# Substitutions in a nanobody designed against a bacterial DinB family protein

Target, a bacterial DinB family protein: MEDSLKTILWKEFGAAIDMLENAVAACPESRWKDNSKFWYNAYHVIFFLDYYLTEEEEKFHPPAPFTLSEFNPDGEMPERVYDKSELITYINYCREKCRKLISELTDENMQKRFINKYRNYSRLEIIIYNMRHVQHHAGQLNLLLRQNGNEPPDWVSQTKAEME

Starting binder, a nanobody (VHH) of 119 residues: QVQLQESGGGLVQSGGSLRLSCAASRNISDFFVFGWYRQAPGNQRELVASIFRSGYTSYVDSVKGRFTISRDIAENTVYLQMNSLNPEDTAVYYCKGLTLEGFLATQYWGKGTQVTVSS

Computed backbone of the complex, before any changes:
Amino acid sequence: MEDSLKTILWKEFGAAIDMLENAVAACPESRWKDNSKFWYNAYHVIFFLDYYLTEEEEKFHPPAPFTLSEFNPDGEMPERVYDKSELITYINYCREKCRKLISELTDENMQKRFINKYRNYSRLEIIIYNMRHVQHHAGQLNLLLRQNGNEPPDWVSQTKAEME
Amino acid sequence: QVQLQESGGGLVQSGGSLRLSCAASRNISDFFVFGWYRQAPGNQRELVASIFRSGYTSYVDSVKGRFTISRDIAENTVYLQMNSLNPEDTAVYYCKGLTLEGFLATQYWGKGTQVTVSS
Repeated sequence: MEDSLKTILWKEFGAAIDMLENAVAACPESRWKDNSKFWYNAYHVIFFLDYYLTEEEEKFHPPAPFTLSEFNPDGEMPERVYDKSELITYINYCREKCRKLISELTDENMQKRFINKYRNYSRLEIIIYNMRHVQHHAGQLNLLLRQNGNEPPDWVSQTKAEME
Repeated sequence: QVQLQESGGGLVQSGGSLRLSCAASRNISDFFVFGWYRQAPGNQRELVASIFRSGYTSYVDSVKGRFTISRDIAENTVYLQMNSLNPEDTAVYYCKGLTLEGFLATQYWGKGTQVTVSS
């Protein structure tokens, strides 16, 4: 495994996570629970960020206080609103999970499979897929901020957080 | 053992200003968010302002434009500048910090500092 690949993946995926965190942090308290459901859109992204970082899909469980409600086919909301500090905490949990996963990549383990009902991807592919998913939804959060008259956070080209 | 210590509270006339400080016993760069909270008698503790590792700040509507949260990494201190104070700002003000210890999220609270605004 070339160290340059791990560095590229970390700098780019870390930037997507930074943009997600910045959008959540920038949301005014008055908009957190409003009818745009900013908090829920943020939670959904973070939950799947965590899920797609999980080595053994079938053993996945989010950290407390979060639950598996996002897997409910009836589309049930969580039992309560998660506040901004709880979601920022979850993002940082996921950032560390991402850092560890990427730092431990090898030629062998990047070929391991992530398989569920809808996807059968190598670990390398699910990392890139996950990055794209986070960035896509970070853009949606920025749009919600702009529609409320807030200036969305600046673009992050590469994360400055250290991998090692 | 992380400790947060608030200071700068006191008695002030309506319209006045105070600056609260929250000194941390640990590098404040290790925290991904700091918040100031306040608790008036008979009320629940409520968020007032937050500052995130990225530098973004967030305020509740009642203090927006009057209060400013900031930090000084070199001094390991988070500040709350409170301007245009009114009697309804009277409360014990608490500093809170959040860290990640491995994969365990941990919150730390200061002991609080009293702010009293007289009419």

The site is mostly helical. One part is a stretch of target helix running from K84 to K100, which presents S85, I88, T89, N92 and Y93, followed by the charged R95, E96 and K97. Beside it lie target E21, N22, A25, A26 and E29, and nearby loops add P63 and P153. Numbering is sequential along each chain and follows no antibody scheme.

In the starting model, binder F32 in CDR1 rests on target I88, T89 and N92. In CDR2, binder F52 spans target A25, K84 and I88, binder Y56 lies against target N22 and P153, and binder S58 hydrogen-bonds to target E29 and K84. In CDR3, binder L100 meets target E96, while binder F103 covers target Y93, E96, K97 and K100. The binder's framework residues L47 and V60 also touch target E29.

All structures and binding effects described here are predicted by computation, and none is measured. Each variant is made from, and compared with, the best design so far, called the reference.

Variant 1. A105P places a proline in CDR3, where the alanine only grazes target T89. The result is a predicted gain, and A105P is carried forward. The proline ring sits against T89. Elsewhere, binder Y56 trades target N22 for A25, binder S58 leans on target E29 but loses its hydrogen bond to target K84, and binder L47 leaves E29. Proline may help both by filling space over T89 and by restricting the backbone of the loop.

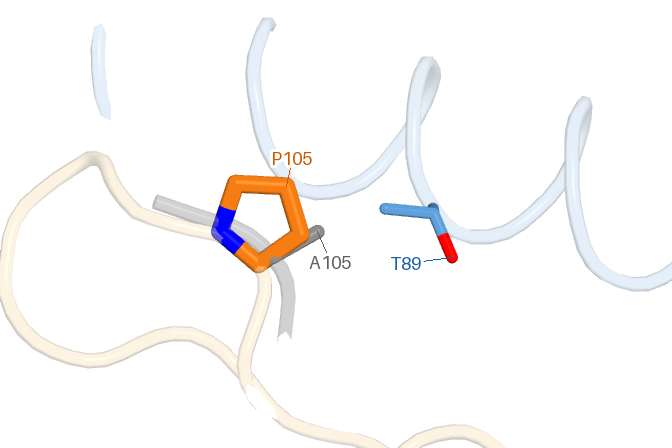
A105P beside target T89, with the old side chain in gray, the new one in orange and the target in blue. In every panel, a dashed line is a polar contact in that particular model; some don't hold up in repeat predictions, and the text doesn't count them.

Variant 2. G102L adds a side chain to a CDR3 glycine that has only marginal contact with target E96. It is predicted to impair binding severely. The leucine finds no lasting partner on the target, although binder L100 picks up target Y93. Glycine allows backbone angles that are costly for other residues, so the loop may need it to turn here. The contacts alone do not account for the loss.

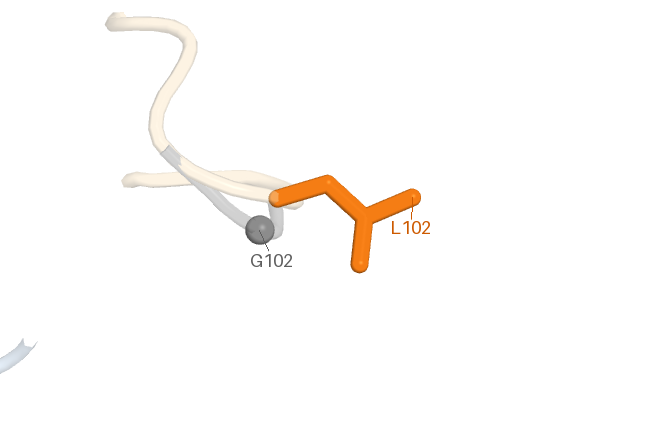
G102L in close-up, with no target residue near enough to be drawn.

Variant 3. F32S/L100Y changes a CDR1 residue and a CDR3 residue that both lie against target N92 in the reference. The pair brings a large predicted loss. The binder can no longer be placed reliably on the target, so there are no new contacts to read. Serine may leave a gap where the phenyl ring was, or tyrosine may crowd the helix, but the two effects cannot be separated.

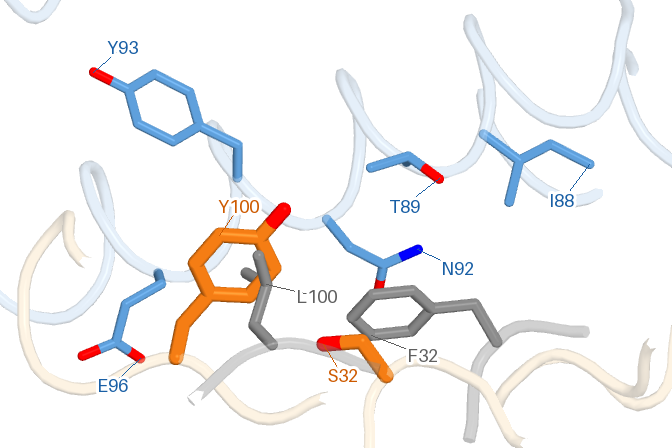
F32S and L100Y with target I88, T89, N92, Y93 and E96.

Variant 4. F52A reduces to a methyl group the CDR2 side chain that spans target A25, K84 and I88. Predicted binding is impaired. The alanine hardly reaches A25 and I88 and no longer meets K84, while binder L98 gains contact with target S85. The ring probably serves to cover a nonpolar patch formed by the target's alanine, its isoleucine and the hydrocarbon part of its lysine.

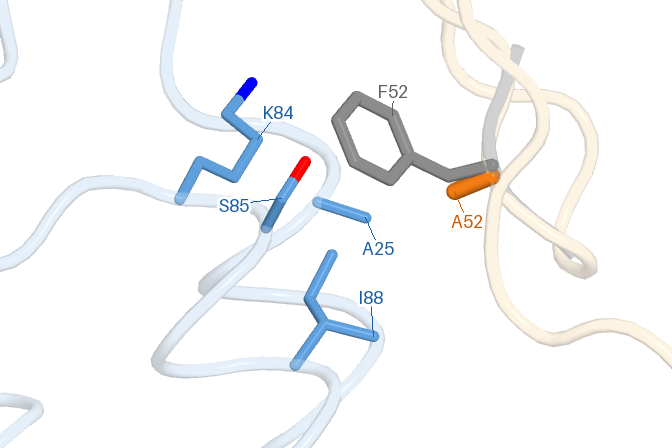
F52A with target A25, K84, S85 and I88.

Variant 5. S54T adds a methyl group to a CDR2 serine that lightly brushes target N22 and A25. The predicted loss is large. The threonine presses against target E21 and N22, and binder S58 loses its packing against target E29. A branched side chain may fit poorly in this turn of CDR2, though the contacts do not explain the size of the effect. Touching more of the target does not by itself improve a design.

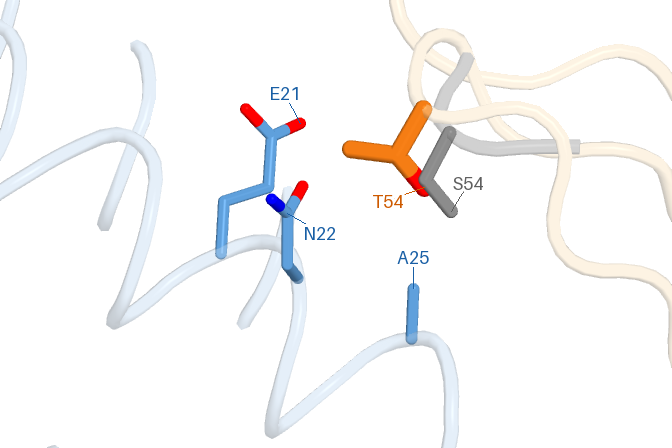
S54T with target E21, N22 and A25.

Variant 6. F52W/R53N alters two neighbors in CDR2. In the reference, binder F52 covers target A25, K84 and I88, while binder R53 forms a salt bridge with target E21 and a hydrogen bond to target N92, close to the like charge of target R95. A large predicted loss follows, and the model settles on no dependable binding arrangement. Asparagine cannot keep the salt bridge, and tryptophan may be too bulky for the patch, but this variant does not show which matters more.

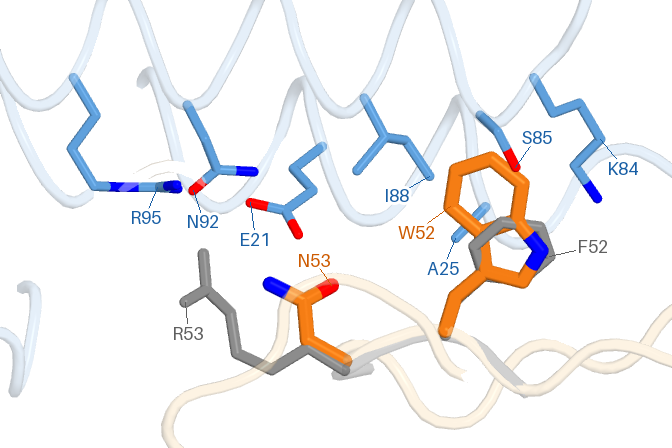
F52W/R53N laid onto the reference pose, with target E21, A25, K84, I88, N92 and R95 among the residues drawn.

Variant 7. L98A/L104T replaces two CDR3 leucines. Binder L98 only skims target S85 and T89, and binder L104 has no consistent contact with the target. The pair is predicted to improve binding, and the reference becomes L98A/L104T/A105P. Neither new residue touches the target more than the old one did. Instead, binder V33 meets target S85, binder L47 returns to target E29, and binder S58 regains its hydrogen bond to target K84 while giving up its packing on E29. Smaller side chains may let the binder seat itself differently, but neither substitution can be credited alone.

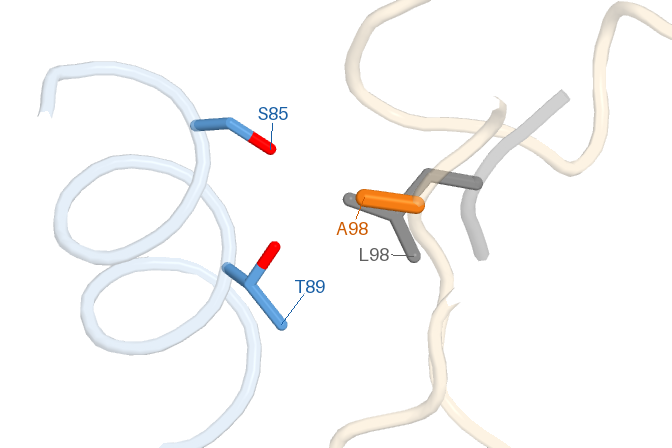
L98A with target S85 and T89.

Variant 8. F52Y adds a hydroxyl to the ring lying on target A25, K84 and I88. This gives a predicted loss. The tyrosine keeps A25 and I88 but touches target E21 in place of K84. Binder R53 loses its hydrogen bond to target N92, and binder V33 and L47 lose their contacts, although binder F32 gains target I88. Making room for the polar tip seems to move the ring and disturb its neighbors.

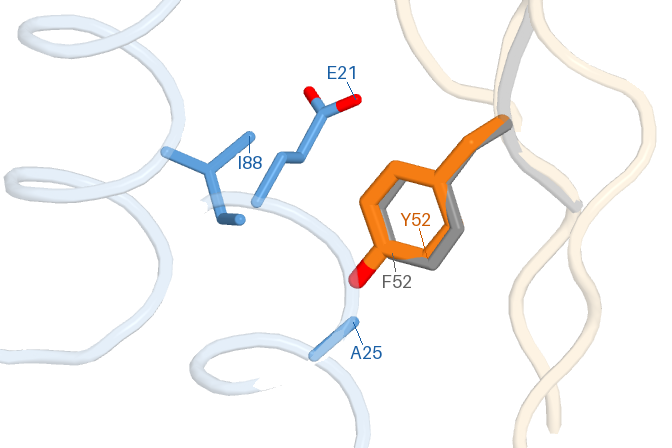
F52Y with target E21, A25 and I88, the reference binder laid onto the variant's pose.

Variant 9. S58F puts an aromatic ring in place of the CDR2 serine that hydrogen-bonds to target E29 and K84. Binding is predicted to be greatly impaired. The phenylalanine lies on target A25 and A26, and the binder shifts: its F52 moves from target K84 to E21, its F32 gains target I88, and its V33 and L47 come away. The likely cost is twofold, since the ring cannot make either hydrogen bond and needs far more room than serine.

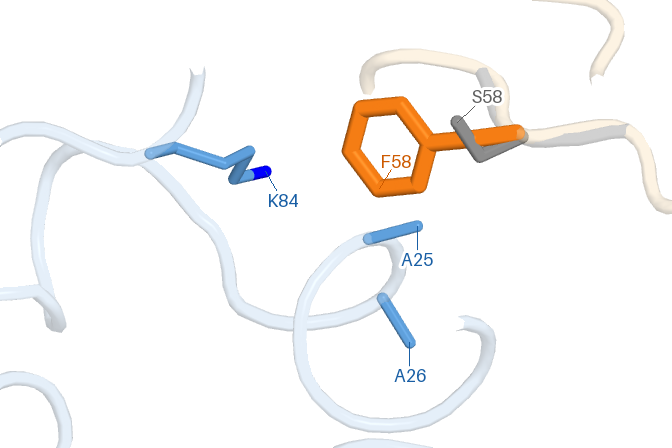
S58F with target A25, A26 and K84, the reference binder laid onto the variant's pose.

Variant 10. P105L exchanges the CDR3 proline, which now rests on target P63 and T89, for a longer and more flexible nonpolar residue. The outcome is a large predicted loss, and the binder's placement becomes too uncertain to interpret. With proline favored over both alanine and leucine, its compact ring or its constrained backbone probably matters more than nonpolar character alone.

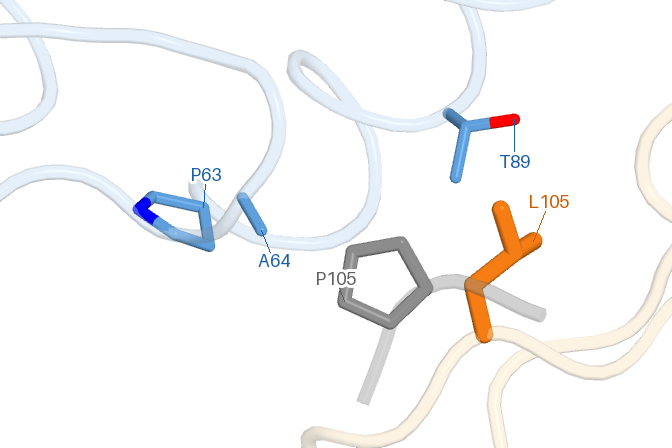
P105L with target P63, A64 and T89.

Variant 11. Y56F removes the hydroxyl from the CDR2 tyrosine that covers target N22, A25, A26 and P153 in the reference. It is predicted to impair binding. The phenylalanine touches the same residues, so the contacts offer no explanation. The hydroxyl may suit a partly exposed edge of the interface, where it could interact with water.

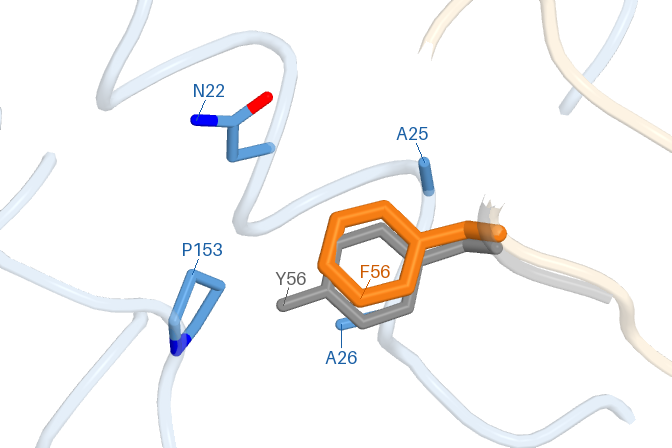
Y56F with target N22, A25, A26 and P153.

Variant 12. S58K brings a long, positively charged side chain to the position that hydrogen-bonds to target E29 and K84. A predicted loss results. The lysine bonds to the backbone of target A25 and C27 instead of pairing with E29, and it sits near the positive K84. The binder shifts, gaining contacts with target D18, I88 and R95 while its F32 leaves target T89 and its V33 and L47 lose their partners. Together with S58F, this suggests that the position suits a small hydroxyl, which can donate a hydrogen bond to glutamate and accept one from lysine.

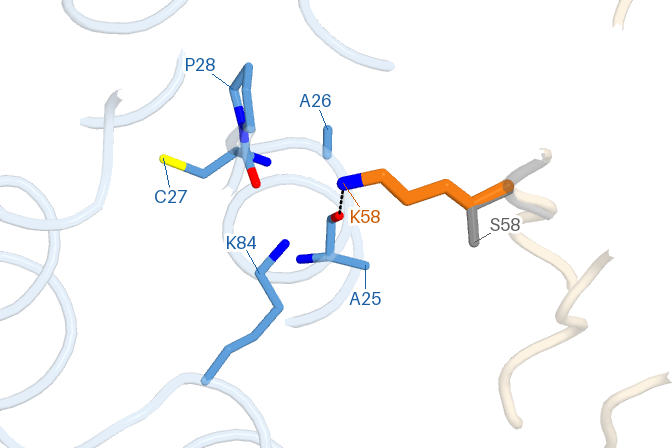
S58K with target A25, A26, C27, P28 and K84, the reference binder laid onto the variant's pose.

Variant 13. S50R replaces a CDR2 serine in faint contact with target E29. The substitution impairs predicted binding. The arginine forms no salt bridge with E29 and ends up close to target K84. The pose shifts, with binder F52 moving from K84 to target E21, binder F32 reaching target I88, and binder V33 and L47 losing contact. Bulk and charge repulsion probably both contribute, as an acidic residue is hard to reach with a positive charge when a lysine stands beside it.

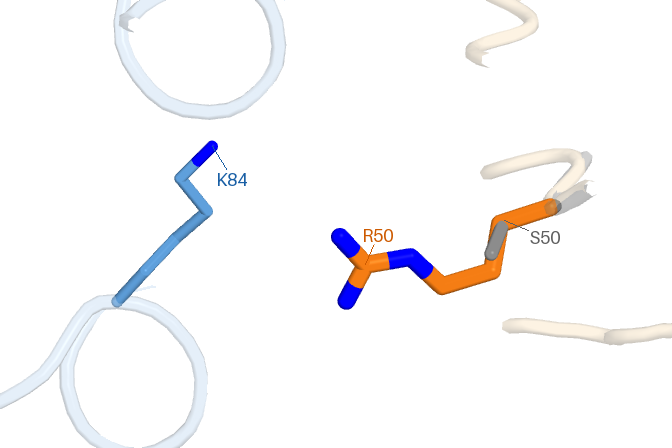
S50R with target K84, the reference binder laid onto the variant's pose.

Variant 14. F52L swaps the ring on target A25, K84 and I88 for a branched aliphatic side chain. Here the predicted loss is large. Leucine keeps A25 and I88 but misses K84, binder Y56 loses target P153, and binder S58 loses its hydrogen bond to target E29. Alanine, tyrosine and leucine all give up the K84 contact, which suggests that phenylalanine has the shape to span the whole patch. The disturbance of Y56 and S58 may be why leucine costs more than the smaller alanine.

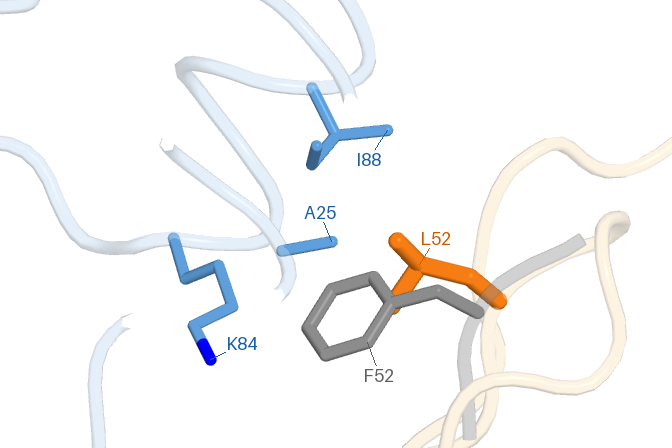
F52L with target A25, K84 and I88.

Variant 15. F103D puts a short acidic residue in place of the CDR3 ring that lies across target Y93, E96, K97 and K100. It is predicted to impair binding strongly. The aspartate forms a salt bridge with K100, but it also sits near the negative E96, and the ring's packing is gone. Although these target residues are mostly charged, their hydrocarbon stems and Y93 seem to form a platform for a ring, which an exposed salt bridge does not replace.

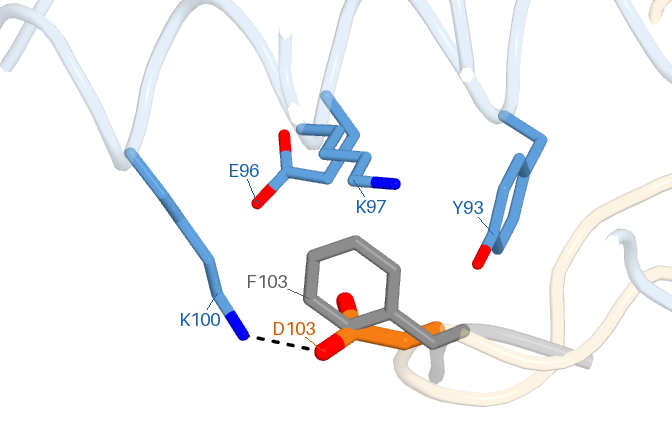
F103D with target Y93, E96, K97 and K100.

Variant 16. A98H changes the CDR3 alanine that, like the leucine before it, scarcely reaches target S85 and T89. The result is a predicted gain, and H98 enters the reference. The histidine hydrogen-bonds to both S85 and T89 and rests against S85. Its polar ring probably succeeds by giving these target hydroxyls a partner, which neither leucine nor alanine can offer through its side chain.

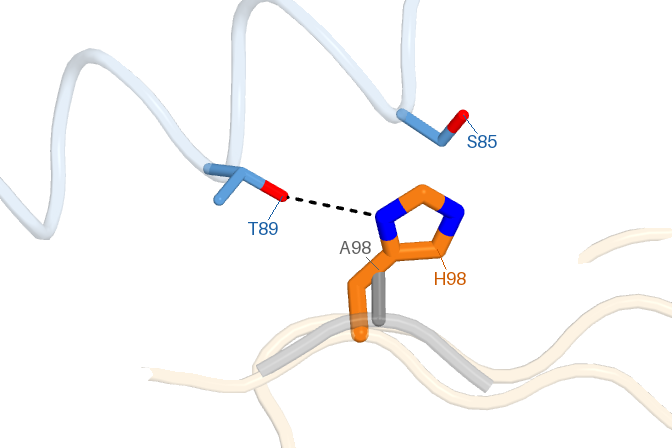
A98H with target S85 and T89.

Variant 17. R53F substitutes a neutral ring for the CDR2 arginine that pairs with target E21, hydrogen-bonds to target N92 and lies near target R95. It produces a large predicted loss, with no trustworthy model of the complex. The arginine's polar interactions apparently outweigh any repulsion from R95. This agrees with F52W/R53N and shows that replacing R53 alone can be enough to unsettle the modelled interface.

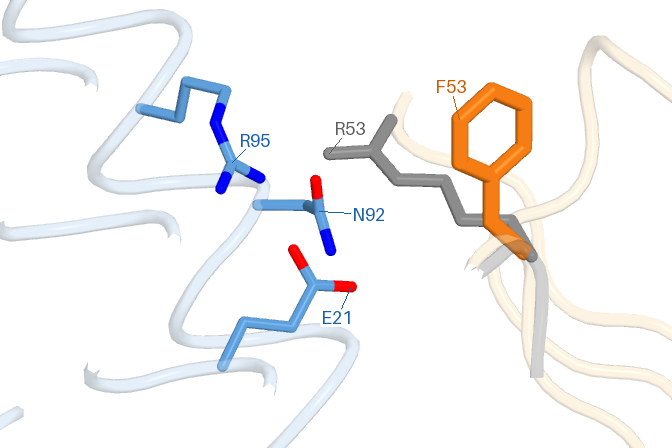
R53F laid onto the reference pose, with target E21, N92 and R95.

The best design is variant 16, which carries L98H/L104T/A105P relative to the start, all in CDR3. It shows a large predicted gain over the starting nanobody, and its interface is modelled with confidence.

Final binder: QVQLQESGGGLVQSGGSLRLSCAASRNISDFFVFGWYRQAPGNQRELVASIFRSGYTSYVDSVKGRFTISRDIAENTVYLQMNSLNPEDTAVYYCKGHTLEGFTPTQYWGKGTQVTVSS

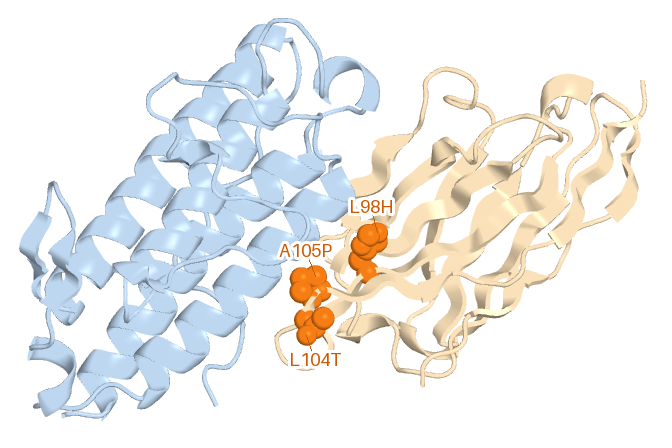
The whole final complex, with the target in pale blue, the binder in pale orange and the side chains that differ from the start as orange spheres.

The predictions favor a binder that lays aromatic rings on the target's helices and places matched polar groups between them. Binder position 52 prefers phenylalanine over target A25, K84 and I88, and binder position 103 prefers phenylalanine to aspartate over target Y93, E96, K97 and K100. Tyrosine is favored at binder position 56, against target A25, A26 and P153. Binder F32 on target T89 and N92, and binder L100 on target Y93, are also worth keeping, although they are tested only together.

Among polar contacts, the predictions favor binder R53 for target E21 and N92, the small binder S58 beside target E29 and K84, and binder H98 for target S85 and T89. Proline at binder position 105 fits against target P63, T89 and Y93. Binder T104 is retained without separate evidence of its value.

The changes to avoid are added bulk at binder G102 and S54, large or positive side chains at binder positions 50 and 58 near target K84, and the exchange of a well-seated ring for a charge. On this surface opposite charges lie side by side, so a new charge that could pair with one target residue is liable to meet repulsion from its neighbor.